The target is the uncharacterized protein YqzC from Bacillus subtilis.

Target sequence: AVKDNKTVTEQDVNNYLDSKKLVSVNRDEYQKLLDSKEKSLNNDSGSDTKSDKVKTYKLTIKDGMSTADVSAILEKEGIISSAQDFNDYVIDAGYHKEIRAGEFKVKSDMSFKKIVKTLTR

Starting antibody Fv, numbered sequentially along each chain: VH: QVQLVQSGAEVKKPGASVKVSCKASGYTSANYAINWVRQAPRQGLEWMGMIVLDDGDTRYAQKFKDRVTMTRDTSTSTVYMELSSLRSEDTAVYYCARLRLSRSYGRSGNYWGQGTLVTVSS VL: DIVMTQTPLSLSVTPGQPASISCRSSESLLYEDGYNYLYWYLHKPGQPPQLLIYLASYRYSGVPDRFSGSGSGTDFTLKISRVEAEDVGVYYCMQSLDLPPTFGGGTKVEIK

The two are predicted to dock like this:
Amino acid sequence: AVKDNKTVTEQDVNNYLDSKKLVSVNRDEYQKLLDSKEKSLNNDSGSDTKSDKVKTYKLTIKDGMSTADVSAILEKEGIISSAQDFNDYVIDAGYHKEIRAGEFKVKSDMSFKKIVKTLTR
Amino acid sequence: QVQLVQSGAEVKKPGASVKVSCKASGYTSANYAINWVRQAPRQGLEWMGMIVLDDGDTRYAQKFKDRVTMTRDTSTSTVYMELSSLRSEDTAVYYCARLRLSRSYGRSGNYWGQGTLVTVSS
Amino acid sequence: DIVMTQTPLSLSVTPGQPASISCRSSESLLYEDGYNYLYWYLHKPGQPPQLLIYLASYRYSGVPDRFSGSGSGTDFTLKISRVEAEDVGVYYCMQSLDLPPTFGGGTKVEIK
Repeated sequence: AVKDNKTVTEQDVNNYLDSKKLVSVNRDEYQKLLDSKEKSLNNDSGSDTKSDKVKTYKLTIKDGMSTADVSAILEKEGIISSAQDFNDYVIDAGYHKEIRAGEFKVKSDMSFKKIVKTLTR
Repeated sequence: QVQLVQSGAEVKKPGASVKVSCKASGYTSANYAINWVRQAPRQGLEWMGMIVLDDGDTRYAQKFKDRVTMTRDTSTSTVYMELSSLRSEDTAVYYCARLRLSRSYGRSGNYWGQGTLVTVSS
Repeated sequence: DIVMTQTPLSLSVTPGQPASISCRSSESLLYEDGYNYLYWYLHKPGQPPQLLIYLASYRYSGVPDRFSGSGSGTDFTLKISRVEAEDVGVYYCMQSLDLPPTFGGGTKVEIK
């Protein structure tokens, strides 16, 4: 027997997206946009002005905090520009279980490596 | 898209060293780790270590730490794995890989080289 | 090191039938962020390993929906709802919660 399905037209989808102030993109195009953003943030070192406005922050890490929690704090306090990028780095490089509870001094001009080494020593 | 291209197959004698290259092309981020994984004939997959391209930081499996050296050349986006004091049990296909282990937007970013066969025989 | 134990060692499956592979870890893979750091790979001869499932239950880009992962803590399962000829190969689980990342021993899937 034919299943009882309502056919959704392209117009129906477009109307719904418009009513929510959204647009559609395919997954590959979305990933390309994310990759372009990541490349721009990581490869544009010649115009970086980080040294002009260095911020120092005393980070407190409590037992039970995840790397995502720590990354969010670092972004909120202006130490890093992207919590997602830092969290991905920490996990992909295998440091996520090595970050210790305690108090740490971090600066906005530190590389991801230097921040991680600070939080794991 | 990102591609990892490895150097060609090698035949070595016991006691020698081998150096396998892995060049990243396409879009790449310097803030990622390149892992090395091998598979000997009729064996499972075995992680050897990783190197972070941006800063050259390395993490080695304990089994290999006295015999493996991983280095990088950021100007060519190339990493190297050198394994010394080769033995016949080091005969394997060696893979470099960029692994995306976290959840993030864009459910991609996991890339493997084509593999490099290293044969150690007398 | 976290020891990963896969069962069975091999499966011979009639095309179109389901397959199920078990992976157990010697320690919990659940991290503070709520994710299980468990990954499923398919390795075919002459090709590099292909990621199928990441973080226990998420399908990697381009992986057909006949593949699903489940489980938490120390017990994990990969299911293939309808095995096809292209699914033949050796399946590995891998943990990456703690260094070194470690692989299960593999499960060979064949068509009978």

All structures and binding changes here are computed predictions, not experimental observations.

The first design mutates heavy aspartate 54 to serine and heavy arginine 100 to valine, and is predicted to be helpful. Heavy position 54 has no lasting contact either way. Heavy Val100 gives up a salt bridge to target Asp92, but the antibody shifts and heavy Leu101 settles against that aspartate. Neither mutation can be credited alone, and both enter the running best.

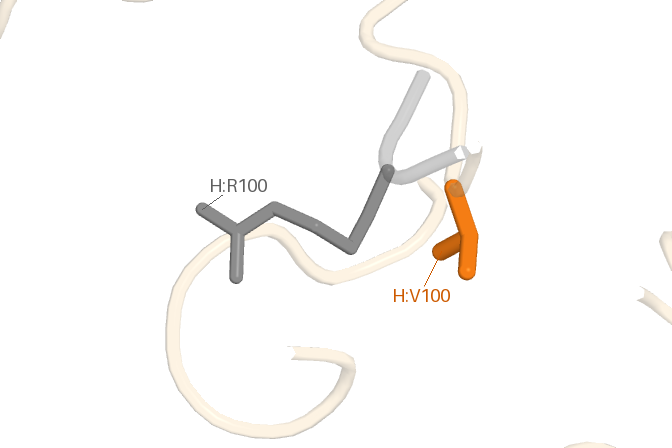
Heavy arginine 100 to valine, with the old side chain gray and the new orange; target residues, blue elsewhere, are too distant to appear. Throughout, dashed lines are the polar contacts of just the one model drawn; a bond that most other predictions lack is treated as absent in the text.

Light serine 96 to alanine is expected to enhance affinity and is kept. Both residues hydrogen-bond to target His96 through their backbone, so the hydroxyl seems dispensable. The pose moves, but the contacts don't explain the gain.

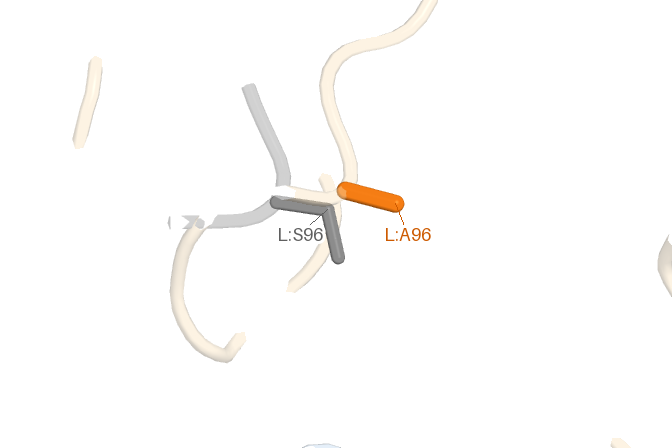
Light serine 96 to alanine, with no target residue near enough to draw.

Next come heavy asparagine 31 to lysine, alanine 33 to asparagine and leucine 101 to phenylalanine, for a predicted gain. Heavy Lys31 trades packing on target Tyr89 for a salt bridge to Asp85, and heavy Asn33 bonds to the backbone of target Asp92. Where leucine only grazed target Ile91 and Asp92, heavy Phe101 lies against both and makes a backbone hydrogen bond to Asp92. A closer fit to this acidic helix may be the reason, and all three carry forward.

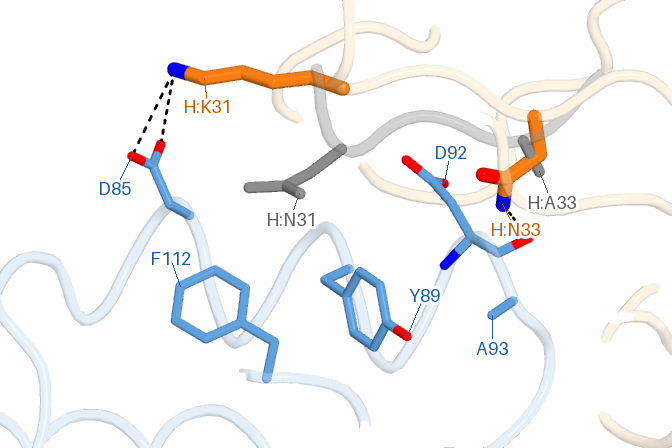
Heavy asparagine 31 to lysine and alanine 33 to asparagine, with target Asp85, Tyr89 and Asp92.

Heavy alanine 30 to threonine with heavy valine 52 to isoleucine is predicted to be harmless, leaving the running best unchanged. Heavy Thr30 makes no stable contact, while the larger heavy Ile52 reaches target Ala93 as well as Tyr89. That may be offset by heavy Asp57 losing its bonds to target Tyr95 and Lys117.

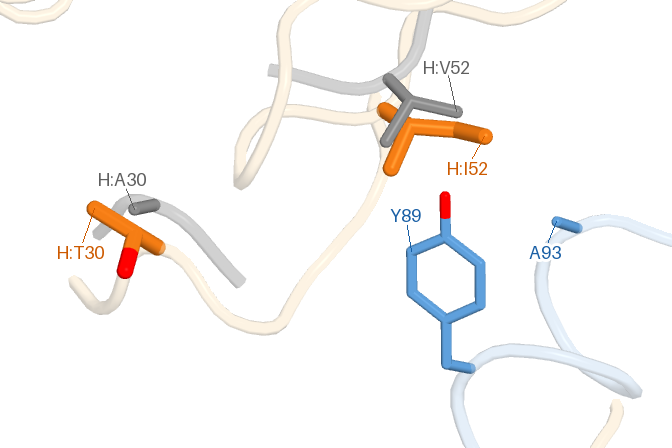
Heavy valine 52 to isoleucine and alanine 30 to threonine, with target Tyr89 and Ala93.

Combining heavy serine 108 to lysine, light tyrosine 31 to serine and light alanine 96 to serine is expected to reduce affinity, so none stays. Light Tyr31 covered target Ser66, Thr67, His96 and Lys97, and the small serine holds none of them. That loss, along with undoing the earlier alanine mutation, probably outweighs the new salt bridge from heavy Lys108 to target Asp92.

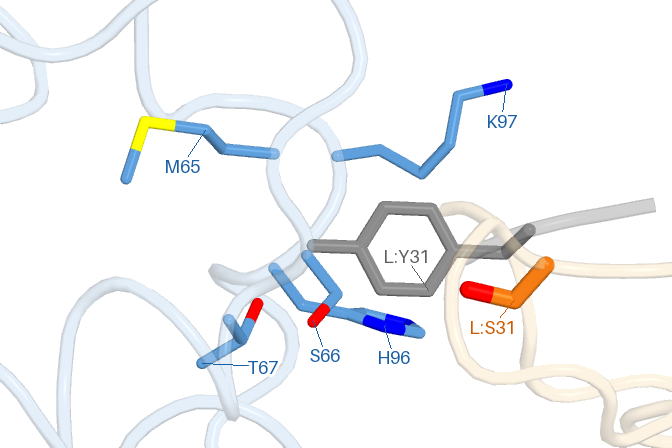
Light tyrosine 31 to serine, with target Ser66, Thr67, His96 and Lys97.

Heavy valine 100 to arginine plus light glutamate 32 to glycine leaves predicted affinity about level and is not adopted. The arginine forms salt bridges with target Asp88 and Asp92, while glycine surrenders most of the packing on the target's Gly64 to Ser66 loop. The effects may cancel, or both may be small.

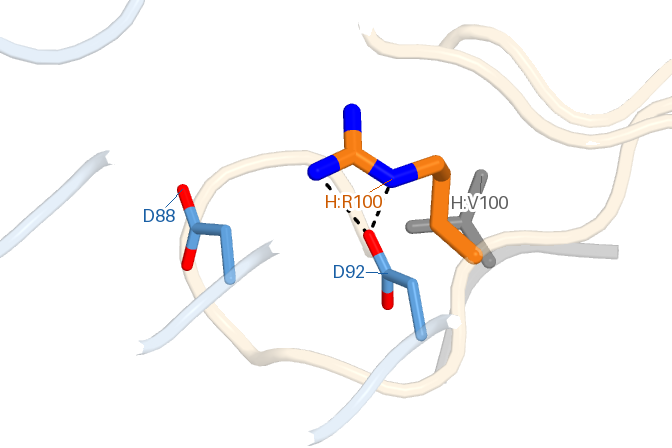
Heavy valine 100 to arginine, with target Asp88 and Asp92.

A design with heavy methionine 50 to tyrosine, heavy arginine 107 to histidine and light glutamate 32 to arginine is predicted to be harmful and is dropped. Heavy Tyr50 adds a bond to the backbone of target Ala93, but heavy Val52 and Asp55 lose hold of target Tyr89. The bulkier ring may displace CDR-H2, though light Arg32 also loses contact with target Met65.

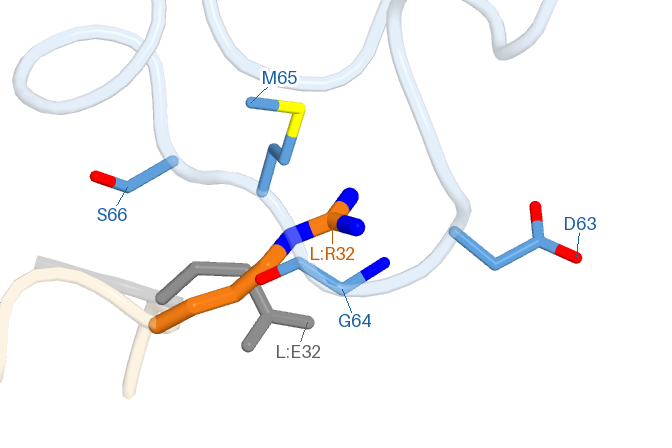
Light glutamate 32 to arginine, with target Asp63 through Ser66.

Heavy serine 102 to asparagine is predicted to be harmless, and serine stays. Both touch target Asp88 and Ile91 and hydrogen-bond to Asp92, suggesting that either small polar residue can do this job.

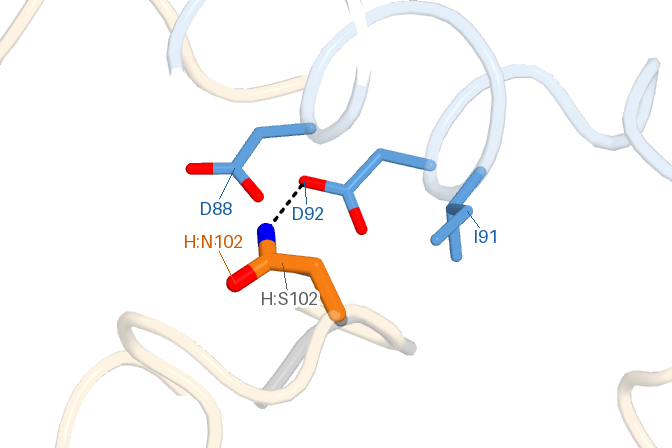
Heavy serine 102 to asparagine, with target Asp88, Ile91 and Asp92.

With heavy valine 100 to arginine and heavy arginine 103 to glutamine, expected affinity hardly moves and the running best stands. The salt bridge to target Asp92 returns, and heavy Gln103 meets target Asp4, Lys6 and Thr7. Exposed polar contacts often barely repay the cost of shedding water, which may apply here.

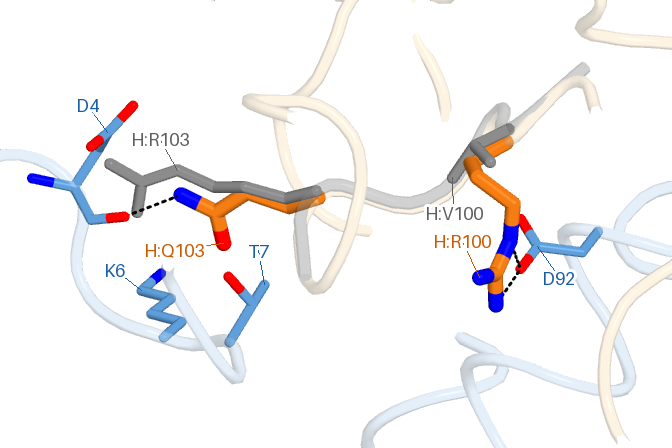
Heavy arginine 103 to glutamine and valine 100 to arginine, with target Asp4, Lys6, Thr7 and Asp92.

Heavy tyrosine 105 to isoleucine, heavy arginine 107 to lysine and light tyrosine 31 to aspartate give a slight predicted loss and are set aside. Heavy Ile105 lets go of target Asp88. Light Asp31 replaces the ring's broad packing with a salt bridge to target Lys97, which perhaps compensates in part, while light Tyr37 and Ala96 lose target His96.

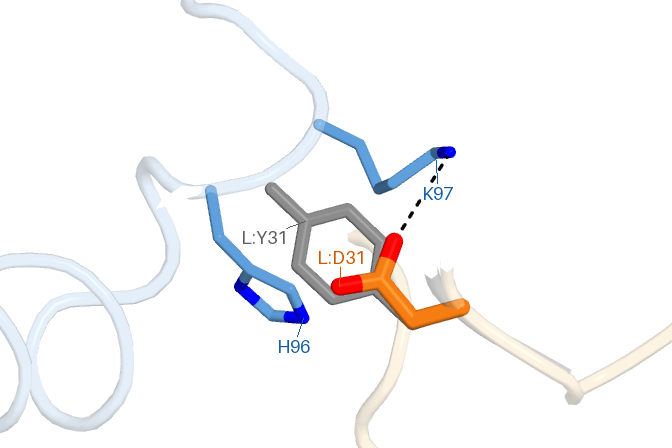
Light tyrosine 31 to aspartate, with target His96 and Lys97.

Mutating heavy arginine 59 to asparagine, heavy arginine 107 to threonine and light arginine 59 to glutamine is expected to reduce affinity sharply, and the design is discarded. Of these arginines, only heavy Arg59 held the target steadily, bonding to its Ala93 and Gly94 backbone and pairing with Glu98. The shorter, neutral asparagine reaches only target Tyr95. That is a plausible cause, although it isn't tested alone.

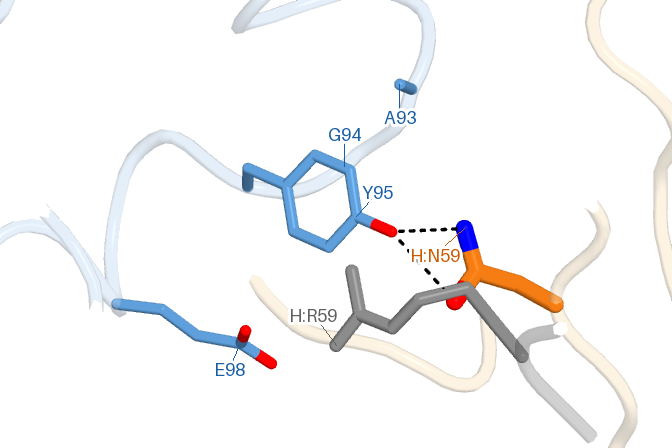
Heavy arginine 59 to asparagine, with target Ala93, Gly94, Tyr95 and Glu98.

Heavy valine 52 to asparagine, light tyrosine 31 to histidine and light leucine 97 to isoleucine are predicted to be harmful together and go no further. Light Ile97 preserves leucine's contacts. However, light His31 retains only target His96, and polar heavy Asn52 merely brushes target Tyr89, so thinner packing is the likely cost.

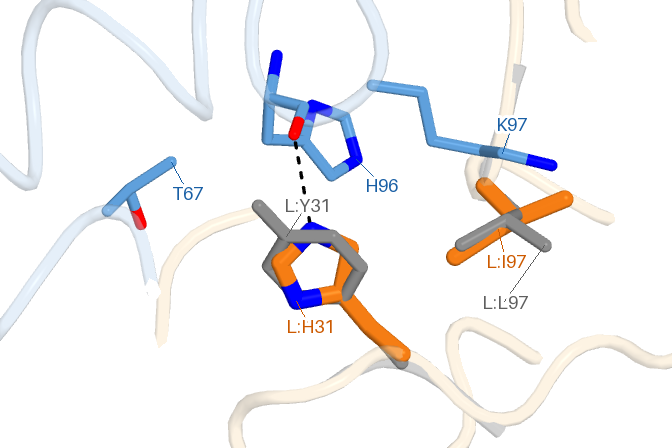
Light tyrosine 31 to histidine and leucine 97 to isoleucine, with target Thr67, His96 and Lys97.

Heavy lysine 31 to asparagine with heavy arginine 107 to lysine is predicted to be harmless but isn't kept. The salt bridge to target Asp85 disappears and both new residues only skim the target, so that bridge looks optional.

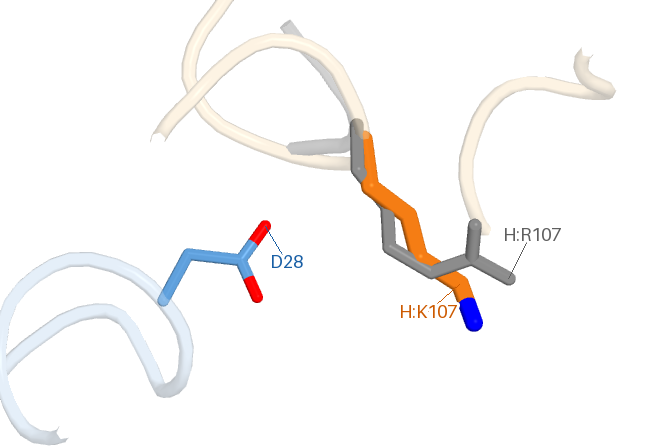
Heavy arginine 107 to lysine, with target Asp28.

For heavy lysine 31 to tyrosine and heavy aspartate 55 to glycine, the prediction is little change, and the running best holds. Heavy Tyr31 leaves target Asp85 for Leu34 and Lys37, and heavy Gly55 leaves target Tyr89 and Lys113 for Glu38 and Asn42. In the shifted pose, the new contacts may substitute for the old.

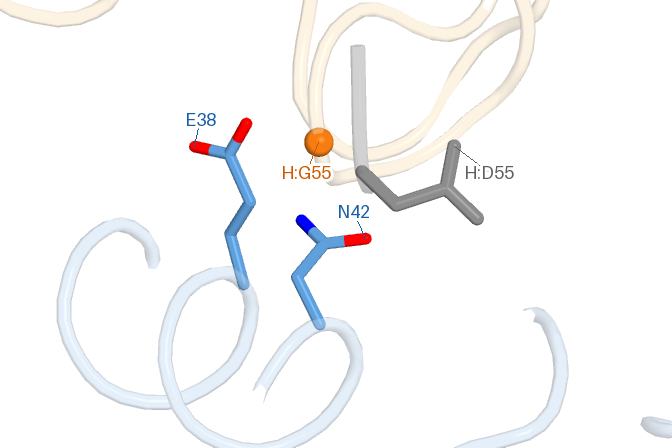
Heavy aspartate 55 to glycine, with target Glu38 and Asn42.

Heavy lysine 31 to asparagine, heavy arginine 107 to lysine and light leucine 97 to tyrosine give a probable predicted loss and are left out. The heavy pair was neutral earlier, which points to light Tyr97. It adds a hydrogen bond to target Lys97, but light Tyr37 comes off target His96, possibly because the larger ring disturbs the fit.

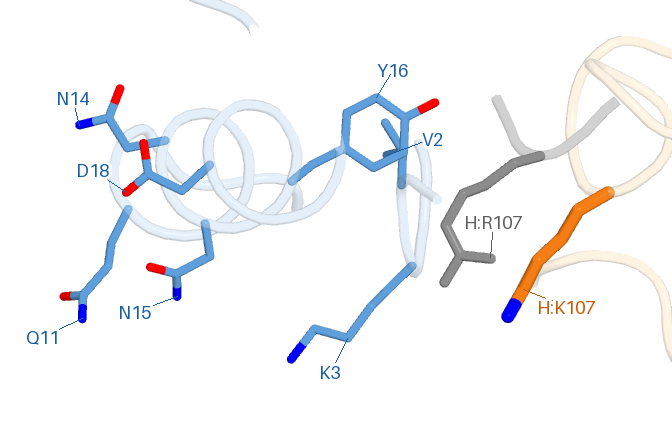
Heavy arginine 107 to lysine, with target residues including Val2 and Lys3.

Pairing heavy asparagine 33 to isoleucine with heavy arginine 107 to threonine brings a large predicted loss, so neither is retained. Heavy Ile33 rests on target Asp92 and Ala93, but its side chain cannot hydrogen-bond to the backbone there, and heavy Asp55 loses target Tyr89. Heavy Thr107, here touching target Gln11, also appeared in the earlier large loss and may share the blame.

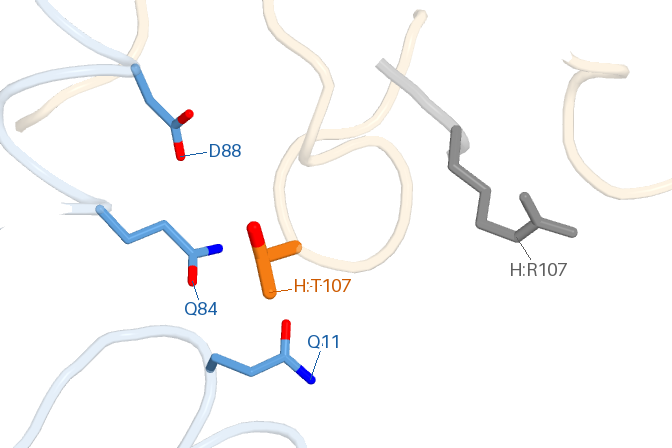
Heavy arginine 107 to threonine, with target Gln11, Gln84 and Asp88.

On its own, light glutamate 32 to serine is predicted to be harmless, and the running best is unchanged. Serine keeps target Ser66 but not Gly64 or Met65, so those outer contacts apparently matter little.

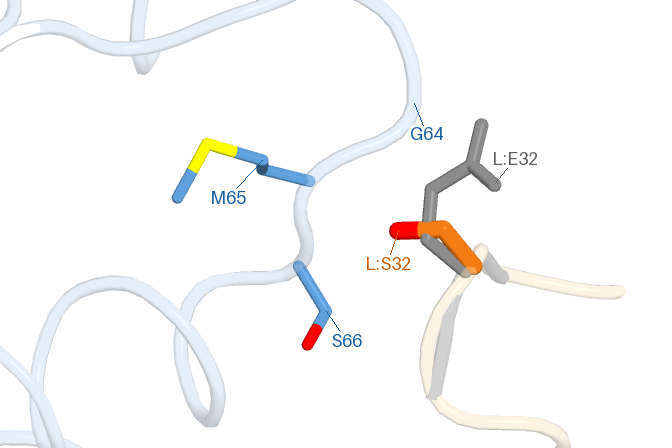
Light glutamate 32 to serine, with target Gly64, Met65 and Ser66.

Light tyrosine 31 to threonine, tyrosine 37 to valine and leucine 97 to tyrosine are expected to reduce affinity greatly and are rejected. The original tyrosines both lay against target His96, with light Tyr37 also covering target Ile91, and neither smaller replacement holds a contact. Light Ala96 loses its bond to that histidine too. Stripping this aromatic surface probably explains much of the loss.

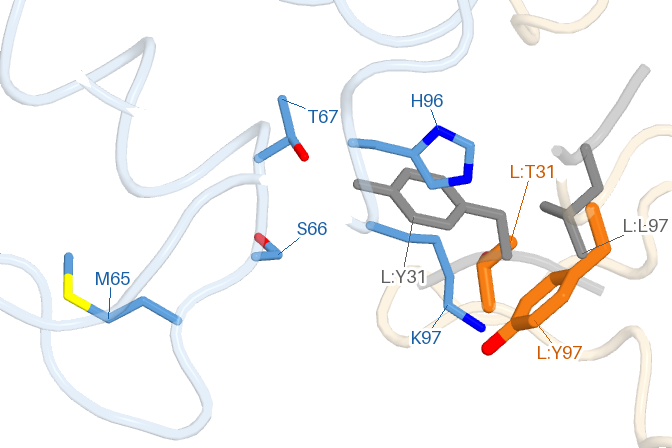
Light tyrosine 31 to threonine and leucine 97 to tyrosine, with target Ser66, Thr67, His96 and Lys97.

Heavy tyrosine 105 to isoleucine, light glutamate 32 to serine and light tyrosine 58 to asparagine yield a slight predicted gain and are kept. Heavy Ile105 no longer touches target Asp88, light Ser32 keeps only target Ser66, and light position 58 has no stable contact before or after. The pose shifts, but these contacts don't account for the improvement.

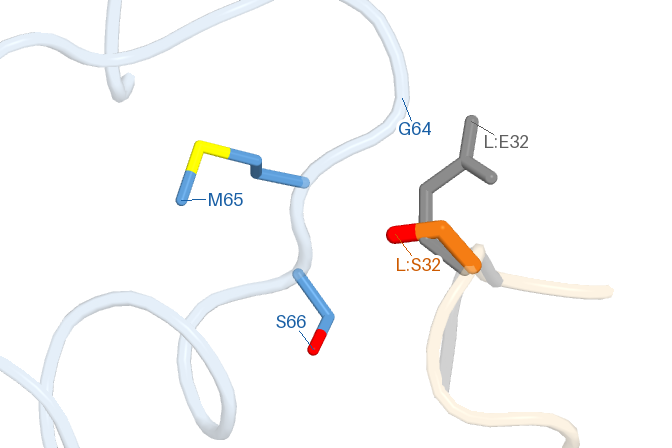
Light glutamate 32 to serine, with target Gly64, Met65 and Ser66.

That design is the overall best, with a large predicted gain over the start: VH: QVQLVQSGAEVKKPGASVKVSCKASGYTSAKYNINWVRQAPRQGLEWMGMIVLSDGDTRYAQKFKDRVTMTRDTSTSTVYMELSSLRSEDTAVYYCARLVFSRSIGRSGNYWGQGTLVTVSS VL: DIVMTQTPLSLSVTPGQPASISCRSSESLLYSDGYNYLYWYLHKPGQPPQLLIYLASNRYSGVPDRFSGSGSGTDFTLKISRVEAEDVGVYYCMQALDLPPTFGGGTKVEIK

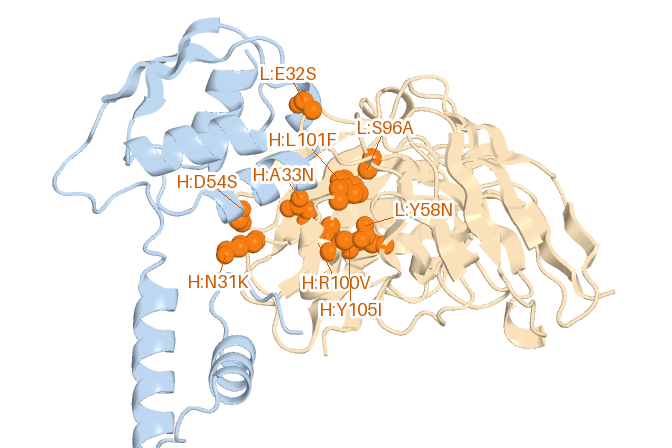
The final complex, with the target pale blue, the binder pale orange and side chains that differ from the start as orange spheres.

The predictions favor a binder that grips the target from Asp88 to Glu98. Around target His96 and Lys97, that means tyrosines at light 31 and 37, with backbone hydrogen bonds from a small alanine at light 96 and an aliphatic residue at light 97. At target Ile91 and Asp92, the favored combination is a hydrogen-bonding asparagine at heavy 33, phenylalanine at heavy 101 and a small polar residue at heavy 102. Hydrophobic heavy Met50 and Val52 cover target Ala93 and Tyr89, while heavy Arg59 and Asp57 complement the charges of target Glu98 and Lys117.

The predictions disfavor shrinking those light tyrosines and, probably, putting a ring at light 97. Designs with isoleucine at heavy 33, tyrosine at heavy 50, asparagine at heavy 52 or 59, or threonine at heavy 107 also fare worse, though each appears only alongside other mutations. Salt bridges from heavy 31 or 100, and scattered contacts with the target's N-terminal region, bring no consistent predicted benefit.